The target is a cold-shock protein from Actinomycetota, a member of a family of small β-barrel proteins known for binding single-stranded nucleic acids. The site lies on several of its strands and the adjoining loops, and the binder is a nanobody of 126 residues.

Target sequence: MPQGTIKSFDHGTRSGSLVLDDMTEFAYDTATFQASALAELRIGQRVRFDLEGSGDDRRVTNLQLVSL

Starting nanobody: QVQLVESGGGLVQAGGSLRLSCAASGRTSIIDAMGWFRQAPGKEREIVGAILWLLGLTYYADSVRGRVTISRDYAQNTVYLQMNSLKPEDTAVYYCAATEPFPPRSSRDERSYDYWGQGTQVTVSS

Modelled complex:
């Protein structure tokens, strides 16, 4: 299960982006955020997630906070 | 609106070092990432590296990894590119660029950058 860091969270759309340690970036959409059951995400939070699909069209799913 | 101004370019001998600066002004609170790009004559512009403004995470292209360091002075809205062990193939115009956080876009992709400086020439002599 890959891990990353929250880079952005738009409170209006409740969507945003995360980055891997090499600055590879993935967007997460409103549906993915809502499925996480989290109230919000903050820049700098560590998360784990799945990627569905293949190639450049991979979609972030199963977004979870990583415990300290 | 963000304005970017590069400085520090010039002529340097192979094996030497050079530090470029990029000062940002205007609505700097909207900056998500700062990147350094370069374009040699007759070649496509390429990324040198990038830094996430708030998180401080850095990326370097393979062609320069181990020879460059990007750092930021958040209080002065300035990003630096330290280049060491310079080679003649590093000769190029170097550009500073910046992204906004939305819509989410890769800071490693030139197409994500909304604001660009005028460029500064770096010439590395053999």
């Amino acid at each position: 299960m890959p891990q990353g860091t929250i880079k952005s969270f738009d409170h209006g759309t409740r969507s945003g982006s995360l980055v891997l340690d090499d600055m590879t970036e993935f967007a997460y959409d409103t549906a993915t955020f809502q499925a996480s059951a989290l109230a919000e995400l903050r820049i700098g939070q560590r998360v784990r997630f799945d990627l569905e699909g293949s190639g450049d069209d991979r979609r972030v799913t199963n977004l979870q906070l990583v415990s300290l | 609106q963000v304005q970017l101004v590069e400085s520090g370019g010039g002529l340097v001998q192979a094996g030497g070092s050079l530090r470029l600066s990029c000062a940002a002004s205007g609505r700097t609170s909207i900056i998500d990432a700062m990147g350094w790009f370069r374009q040699a004559p007759g070649k496509e512009r390429e990324i040198v590296g990038a830094i996430l403004w708030l998180l401080g995470l850095t990326y370097y292209a393979d062609s320069v990894r181990g020879r460059v360091t990007i750092s930021r002075d958040y209080a002065q809205n300035t990003v630096y590119l330290q280049m060491n062990s310079l080679k003649p193939e590093d000769t190029a115009v170097y550009y500073c660029a910046a992204t906004e956080p939305f819509p989410p876009r890769s800071s490693r992709d030139e197409r994500s950058y909304d604001y660009w400086g005028q460029g500064t020439q770096v010439t590395v002599s053999s």

All structures and outcomes described here are computational predictions, and none has been measured. Numbering is sequential along each chain and follows no antibody scheme.

In the starting model, CDR2 of the binder gathers Leu52, Leu57 and Tyr59 around target Met23, while Asp32 in CDR1 forms a salt bridge with target Lys7, and Arg108 in CDR3 another with target Asp22. Each mutant is made from the best design so far, the incumbent, and compared with it. Substituted residues always belong to the binder.

The first mutant changes leucine 57 to glutamine, arginine 105 to lysine and serine 106 to asparagine. Leu57 lies against target Asp21 and Met23, while the two CDR3 residues only graze target Glu25. Predicted affinity is higher, and the mutant becomes the incumbent. On the target, Gln57 keeps hold of Met23 and hydrogen-bonds to the Leu20 backbone, Lys105 pairs its backbone with that of Glu25, and Asn106 hydrogen-bonds to Thr24. These bonds plausibly fix the loops against the strands, though no substitution can be credited individually.

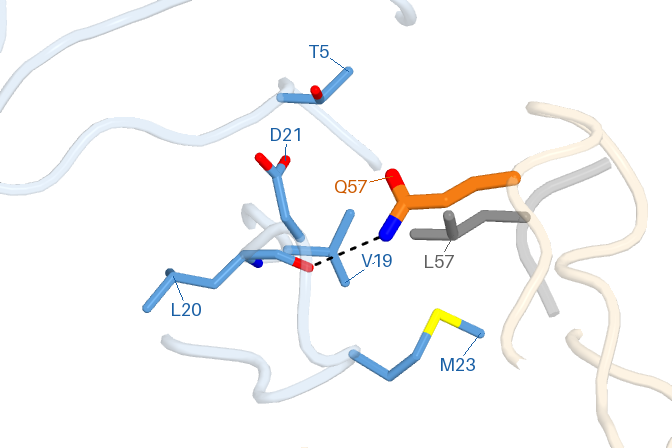
Leucine 57 to glutamine, with the old side chain gray, the new one orange and target residues, including Leu20, Asp21 and Met23, blue. Here and below, any dashes link polar atoms that lie close in one sampled model; the description keeps to bonds found in a majority of the models.

Serine 107 to threonine alters a CDR3 residue that rests on target Met23. The substitution is predicted to impair binding and is dropped. Thr107 only brushes target Met23 and Glu25, and binder Lys105 loses its backbone pairing with Glu25. A branch so close to the main chain may shift the loop.

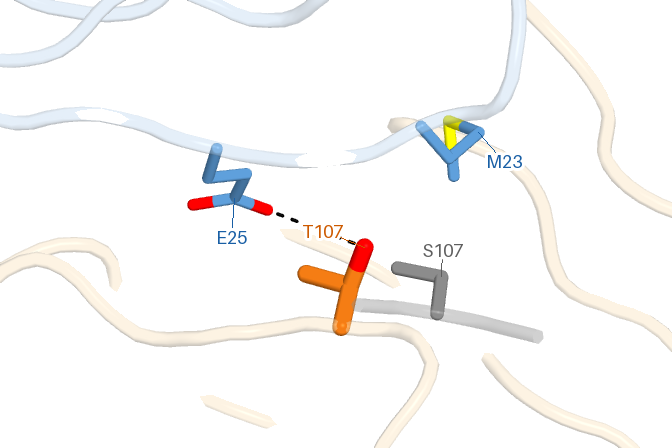
Serine 107 to threonine, beside target Met23 and Glu25.

The next mutant combines isoleucine 31 to leucine, at a CDR1 position without lasting target contact, with serine 107 to phenylalanine, at the position on target Met23. It is predicted to improve binding, and both substitutions are kept. Leu31 remains uninvolved, whereas Phe107 spreads over target Lys7, Val19, Met23 and Glu25 and pairs its backbone with that of Met23. The ring is the likelier cause, since it can cover both hydrophobic side chains and the aliphatic stems of charged ones, but this mutant does not isolate it.

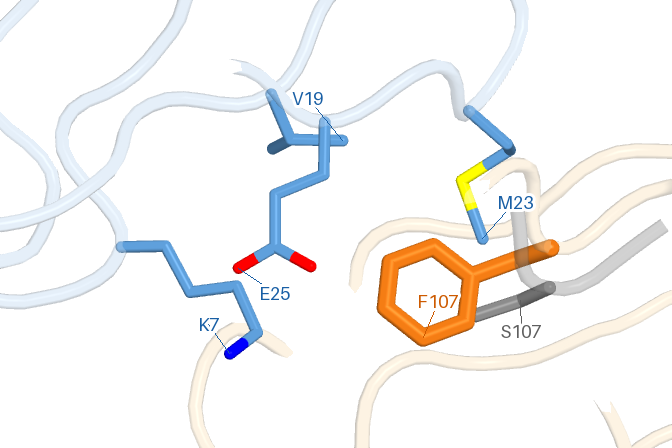
Serine 107 to phenylalanine, with target Lys7, Val19, Met23 and Glu25.

Aspartate 32 to tyrosine, proline 101 to arginine and phenylalanine 107 to methionine come together. They replace the salt-bridge partner of target Lys7, a CDR3 proline at the fringe of target Lys7 and Glu25, and the ring just described. Predicted affinity is far lower, and the incumbent stands. The model cannot place this mutant reliably, so the cause is uncertain, although losing both charge pair and ring is a reasonable suspect.

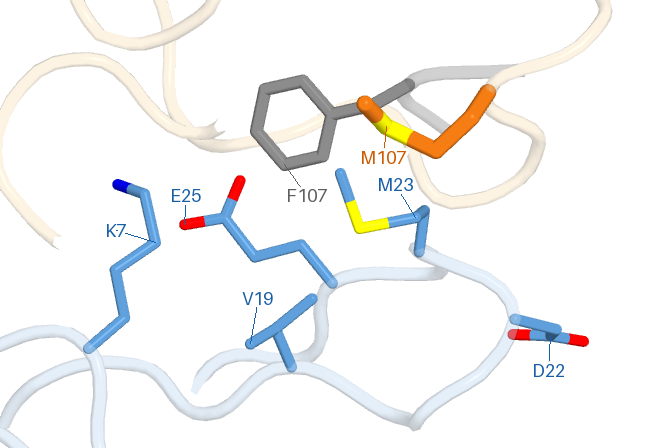
Phenylalanine 107 to methionine, laid onto the earlier design's pose near target Lys7, Val19, Met23 and Glu25.

Leucine 52 to phenylalanine enlarges a CDR2 side chain in contact with target Val19 and Met23. This is predicted to impair binding severely and is discarded. Phe52 keeps those contacts and reaches target Lys7, but binder Leu55 and Phe107 both lose Lys7, and Gln57 leaves target Met23. The added bulk appears to displace its neighbours.

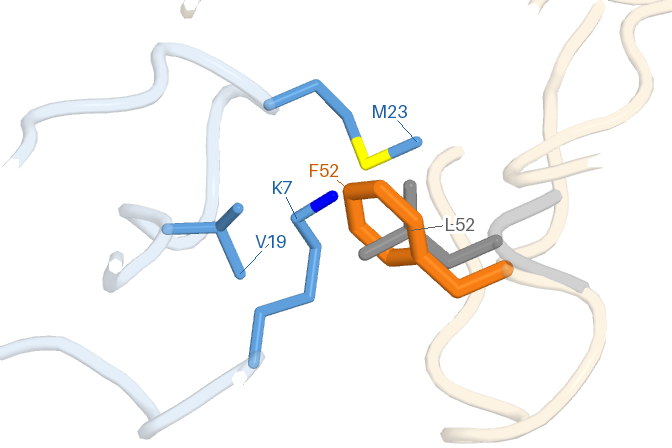
Leucine 52 to phenylalanine, with target Lys7, Val19 and Met23.

Alanine 50 to serine adds a hydroxyl to a CDR2 residue that scarcely reaches target Met23. Predicted affinity is essentially unchanged, and alanine stays. Ser50 is equally peripheral, which suggests that the hydroxyl finds no partner on the target.

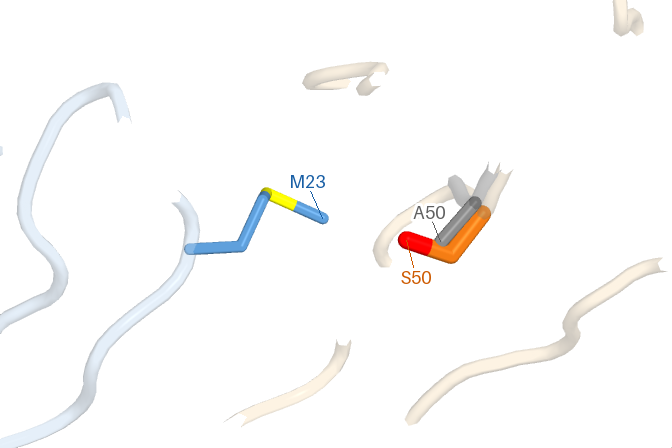
Alanine 50 to serine, near target Met23.

Asparagine 106 to serine and phenylalanine 107 to serine restore two starting residues. Asn106 by now only skirts target Asp22, Met23 and Thr24, while Phe107 covers the patch around Met23. The mutant has much lower predicted affinity and is set aside. Both serines make only glancing contact with target Met23 and Glu25, and the backbone pairing of binder Lys105 disappears. Loss of the ring probably dominates, though position 106 may contribute.

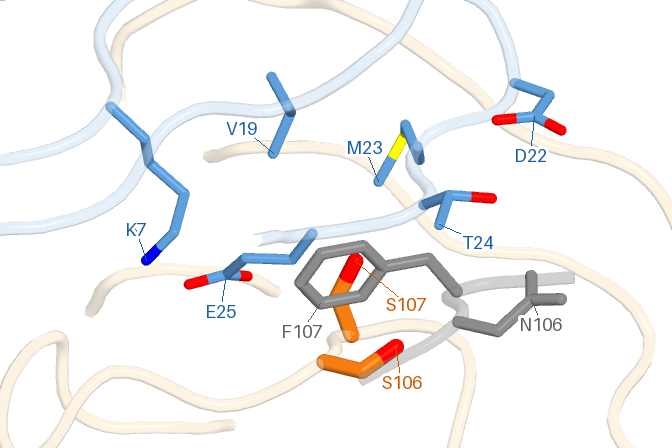
Phenylalanine 107 to serine and asparagine 106 to serine, with target Lys7, Val19 and Asp22 to Glu25.

Another mutant takes lysine 105 to arginine, phenylalanine 107 to threonine and serine 112 to glutamate, all in CDR3. Lys105 bonds through the backbone to target Glu25, Phe107 occupies its patch, and Ser112 has no persistent partner. Together they are predicted to impair binding greatly, and none is kept. Arg105 retains hydrogen bonding to Glu25 without the main-chain pairing, and Thr107 hardly meets the target, probably being too short to replace the ring.

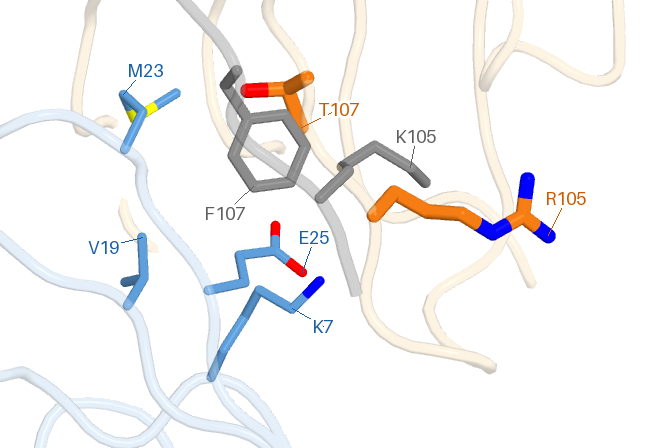
Phenylalanine 107 to threonine and lysine 105 to arginine, with target Lys7, Val19, Met23 and Glu25.

Leucine 55 to isoleucine, glutamine 57 to leucine and asparagine 106 to tyrosine follow. On the target, Leu55 of CDR2 touches Thr5, Lys7 and Ile43, Gln57 engages Leu20 and Met23, and Asn106 lies loosely near Thr24. Predicted affinity is lower, leaving the incumbent in place. Tyr106 gains packing on target Met23 and Thr24, but Ile55 gives up Lys7, and the Leu57 side chain cannot hydrogen-bond to Leu20. The losses seem to outweigh the gain.

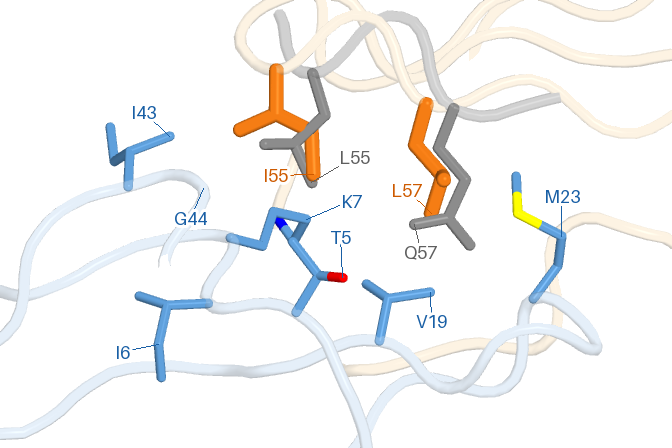
Leucine 55 to isoleucine and glutamine 57 to leucine, near target Thr5, Lys7, Met23 and Ile43.

Aspartate 32 to glutamate lengthens the acid that pairs with target Lys7 and sits near the like charge of target Glu25. Predicted affinity is far lower, so aspartate remains. Glu32 preserves the salt bridge, is still close to Glu25 and now also presses against Lys7, while binder Phe107 loses target Lys7 and Val19. The extra methylene may disturb the surface beneath the ring, so that conserving charge is insufficient.

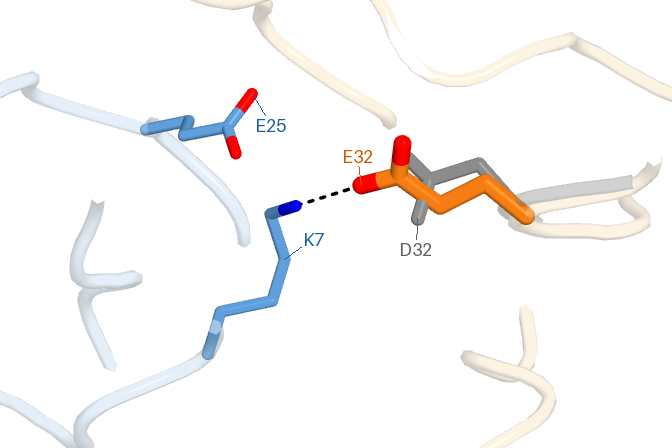
Aspartate 32 to glutamate, with target Lys7 and Glu25.

Glutamine 57 to valine is paired with asparagine 106 to tyrosine, replacing the residue bonded to target Leu20 and the one skirting target Thr24. The pair is predicted to impair binding heavily and is not retained. No dependable arrangement of the complex emerges, so contacts cannot explain the result. Valine, like leucine before it, lacks the amide needed for the Leu20 bond, but both mutants also carry Tyr106, which confounds that reading.

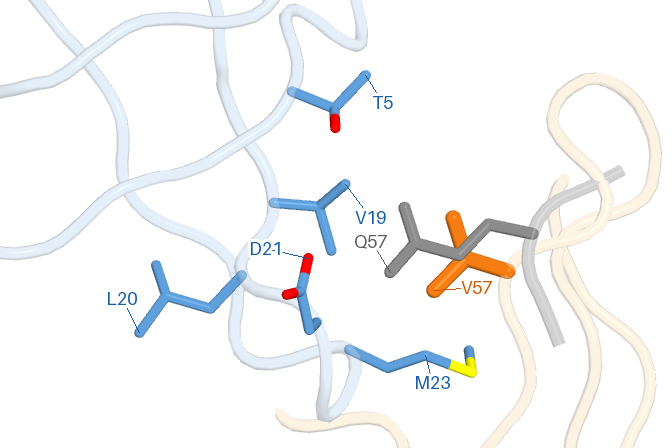
Glutamine 57 to valine, near target Leu20, Asp21 and Met23.

Leucine 55 to tyrosine and proline 104 to arginine alter the contact with target Thr5, Lys7 and Ile43 and a CDR3 contact with target Glu25, respectively. Predicted affinity is much lower, and the incumbent holds. Tyr55 trades target Lys7 for Gly44, Arg104 exchanges packing for hydrogen bonds to target Glu25 and Arg58, and binder Phe107 slips off target Val19. The new polar contacts apparently fail to repay the disrupted packing.

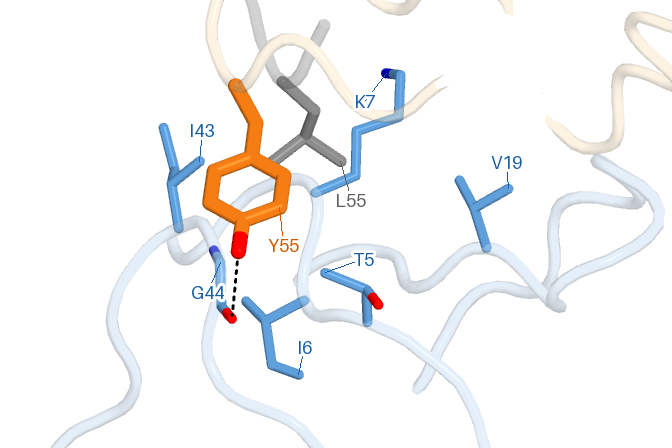
Leucine 55 to tyrosine, near target Thr5, Lys7, Ile43 and Gly44.

Leucine 54 to glutamate places a charge at a CDR2 position with no sustained target contact. It is predicted to improve binding and enters the incumbent. Glu54 has no stable partner either, so the contacts offer no explanation. Longer-range electrostatics or a better-solvated loop might be responsible.

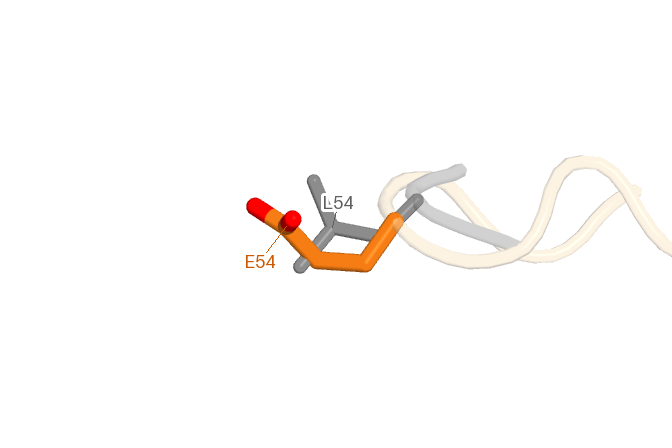
Leucine 54 to glutamate, with no target residue close enough to be drawn.

Phenylalanine 107 to methionine is next made alone. In this incumbent the ring lies on target Lys7, Met23 and Glu25. The mutant's predicted affinity is far lower, and phenylalanine stays. Met107 maintains contact with Lys7 and Met23, including the backbone pairing, but loses Glu25. This isolates the value of phenylalanine and suggests that a broad, rigid face matters beyond hydrophobicity.

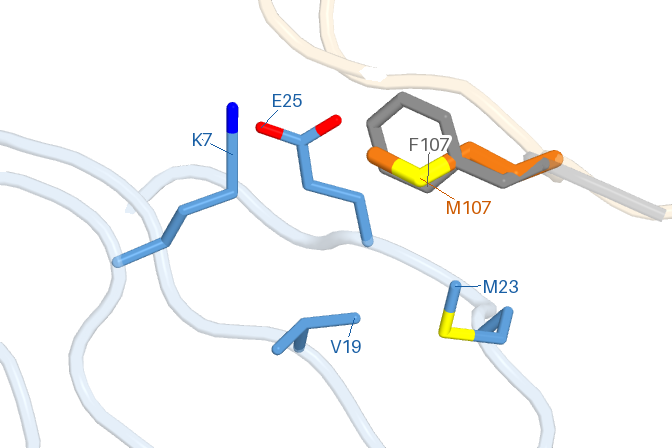
Phenylalanine 107 to methionine, with target Lys7, Val19, Met23 and Glu25.

Proline 104 to leucine and phenylalanine 107 to glutamate replace a proline now lying along target Glu25, Phe26 and Ala27, together with the same ring. They are predicted to impair binding sharply, and both are dropped. Leu104 loses Glu25, Glu107 packs only against target Met23, and the backbone pairing of binder Lys105 breaks. Glu107 also brings its charge close to Glu25, so repulsion probably compounds the lost packing.

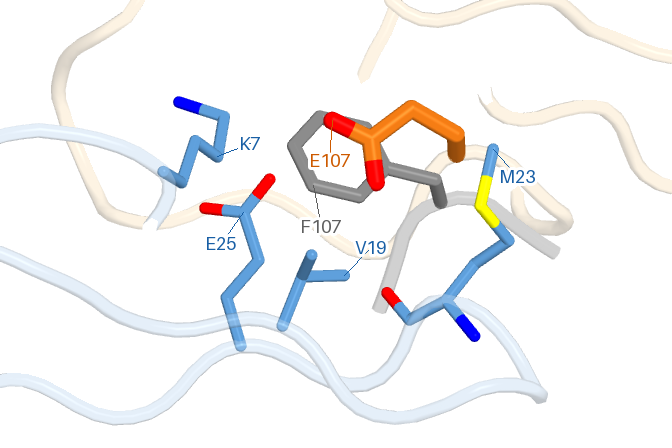
Phenylalanine 107 to glutamate, with target Lys7, Val19, Met23 and Glu25.

Alanine 50 to proline is combined with phenylalanine 102 to glycine. Ala50 is at the edge of target Met23, and Phe102 in CDR3 no longer makes steady contact. Predicted affinity is higher, and this mutant takes over as incumbent. Pro50 settles against Met23, binder Tyr59 gains target Asp22, and Gly102 stays clear. Either closer enclosure of the methionine or greater freedom in CDR3 could account for the gain.

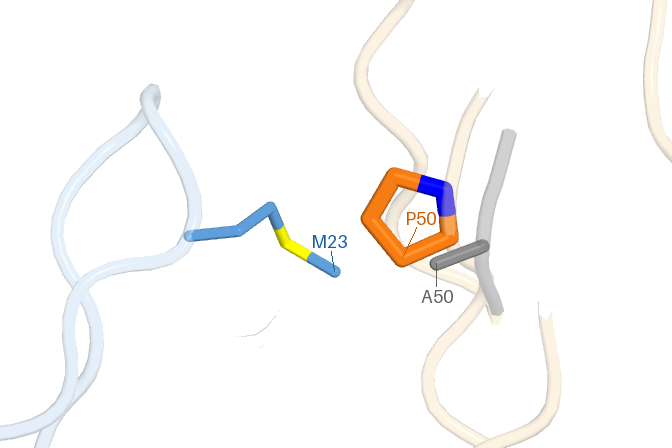
Alanine 50 to proline, beside target Met23.

Aspartate 32 to serine and proline 104 to asparagine change the partner of target Lys7 and the residue spanning target Glu25 to Ala27. Predicted affinity is much lower, and neither is carried forward. Ser32 offers Lys7 a neutral hydrogen bond in place of the salt bridge, and Asn104 merely skims the strand. Either weakened contact could be responsible.

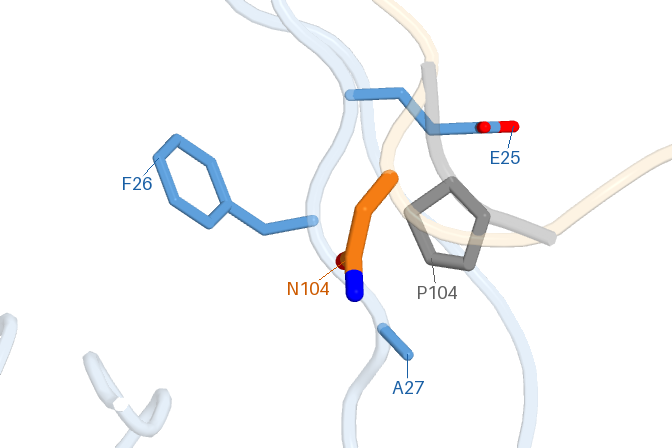
Proline 104 to asparagine, with target Glu25, Phe26 and Ala27.

Asparagine 106 to methionine accompanies arginine 108 to aspartate. Asn106 lightly touches target Met23 and Thr24, whereas Arg108 holds target Asp22 by a salt bridge and a hydrogen bond to its backbone. The mutant is predicted to impair binding severely and is rejected. Neither new residue keeps a steady contact, and binder Lys105 and Phe107 lose their backbone pairing with the target. Charge reversal opposite Asp22 may peel this stretch of CDR3 away.

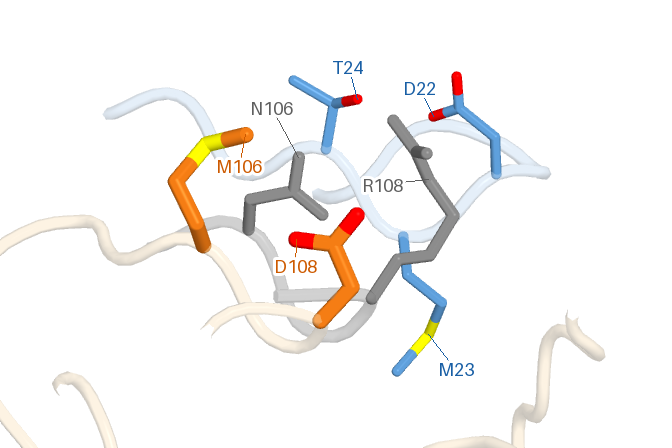
Arginine 108 to aspartate and asparagine 106 to methionine, with target Asp22, Met23 and Thr24.

Tyrosine 59 to lysine, with proline 104 to asparagine, alters the CDR2 contact on target Asp22 and Met23 and the CDR3 contact on target Glu25 to Ala27. Predicted affinity is lower, and the incumbent is retained. Lys59 keeps the tyrosine's partners and Asn104 hydrogen-bonds to Glu25 and Ala27, but binder Leu52 loses target Lys7 and Arg108 loses its salt bridge. The lysine may compete with Arg108 near Asp22, and the proline's packing may again be missed.

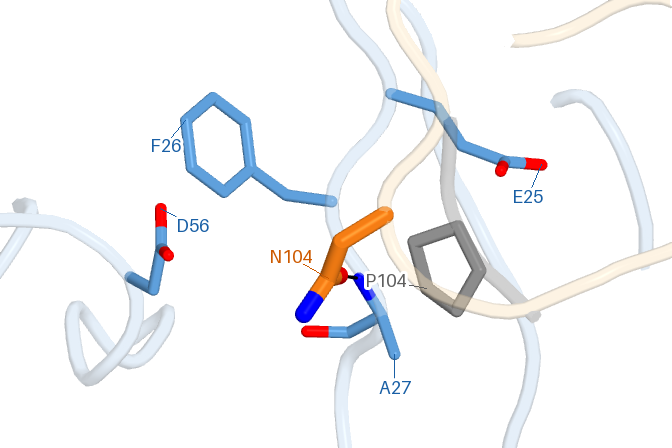
Proline 104 to asparagine, with target Glu25, Phe26, Ala27 and Asp56.

The best design overall therefore carries Leu31, Pro50, Glu54, Gln57, Gly102, Lys105, Asn106 and Phe107. Its predicted affinity is far higher than that of the starting nanobody, and its interface is modelled with confidence.

Final nanobody: QVQLVESGGGLVQAGGSLRLSCAASGRTSILDAMGWFRQAPGKEREIVGPILWELGQTYYADSVRGRVTISRDYAQNTVYLQMNSLKPEDTAVYYCAATEPGPPKNFRDERSYDYWGQGTQVTVSS

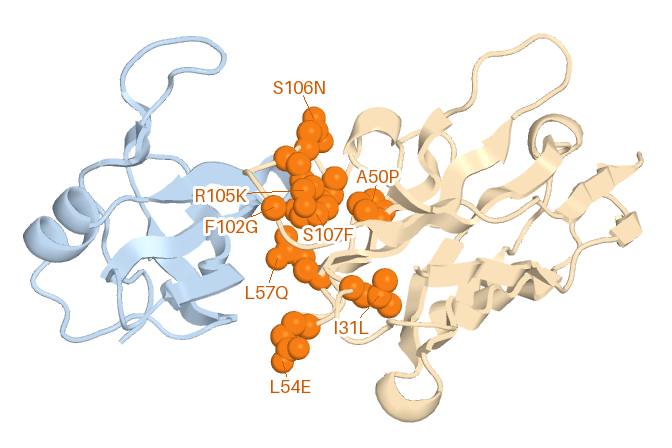
The final complex, with the target pale blue, the binder pale orange and side chains that differ from the start as orange spheres.

Against this target, the predictions favor a binder that surrounds Met23 and covers the adjacent surface between Lys7 and Glu25. The clearest preference is for phenylalanine at binder position 107, where even methionine falls well short. Leucine suits position 52 better than an aromatic ring, and Pro50, Leu55, Tyr59 and Pro104 extend the packing, although the evidence for these comes from combined substitutions.

Around this core, the favored design pairs the backbone of binder residues 105 and 107 with target Glu25 and Met23, and offers an amide at 57 to the backbone of target Leu20. A short acid at 32 meets target Lys7, and arginine at 108 meets target Asp22. Glutamate is preferred to leucine at 54, for no reason visible in the contacts. The predictions argue against extra bulk near Lys7 at 32 or 52, against small or flexible replacements for the ring at 107 and, on the evidence of combined substitutions, against acids at 107 or 108, where they would face the target's own negative charges.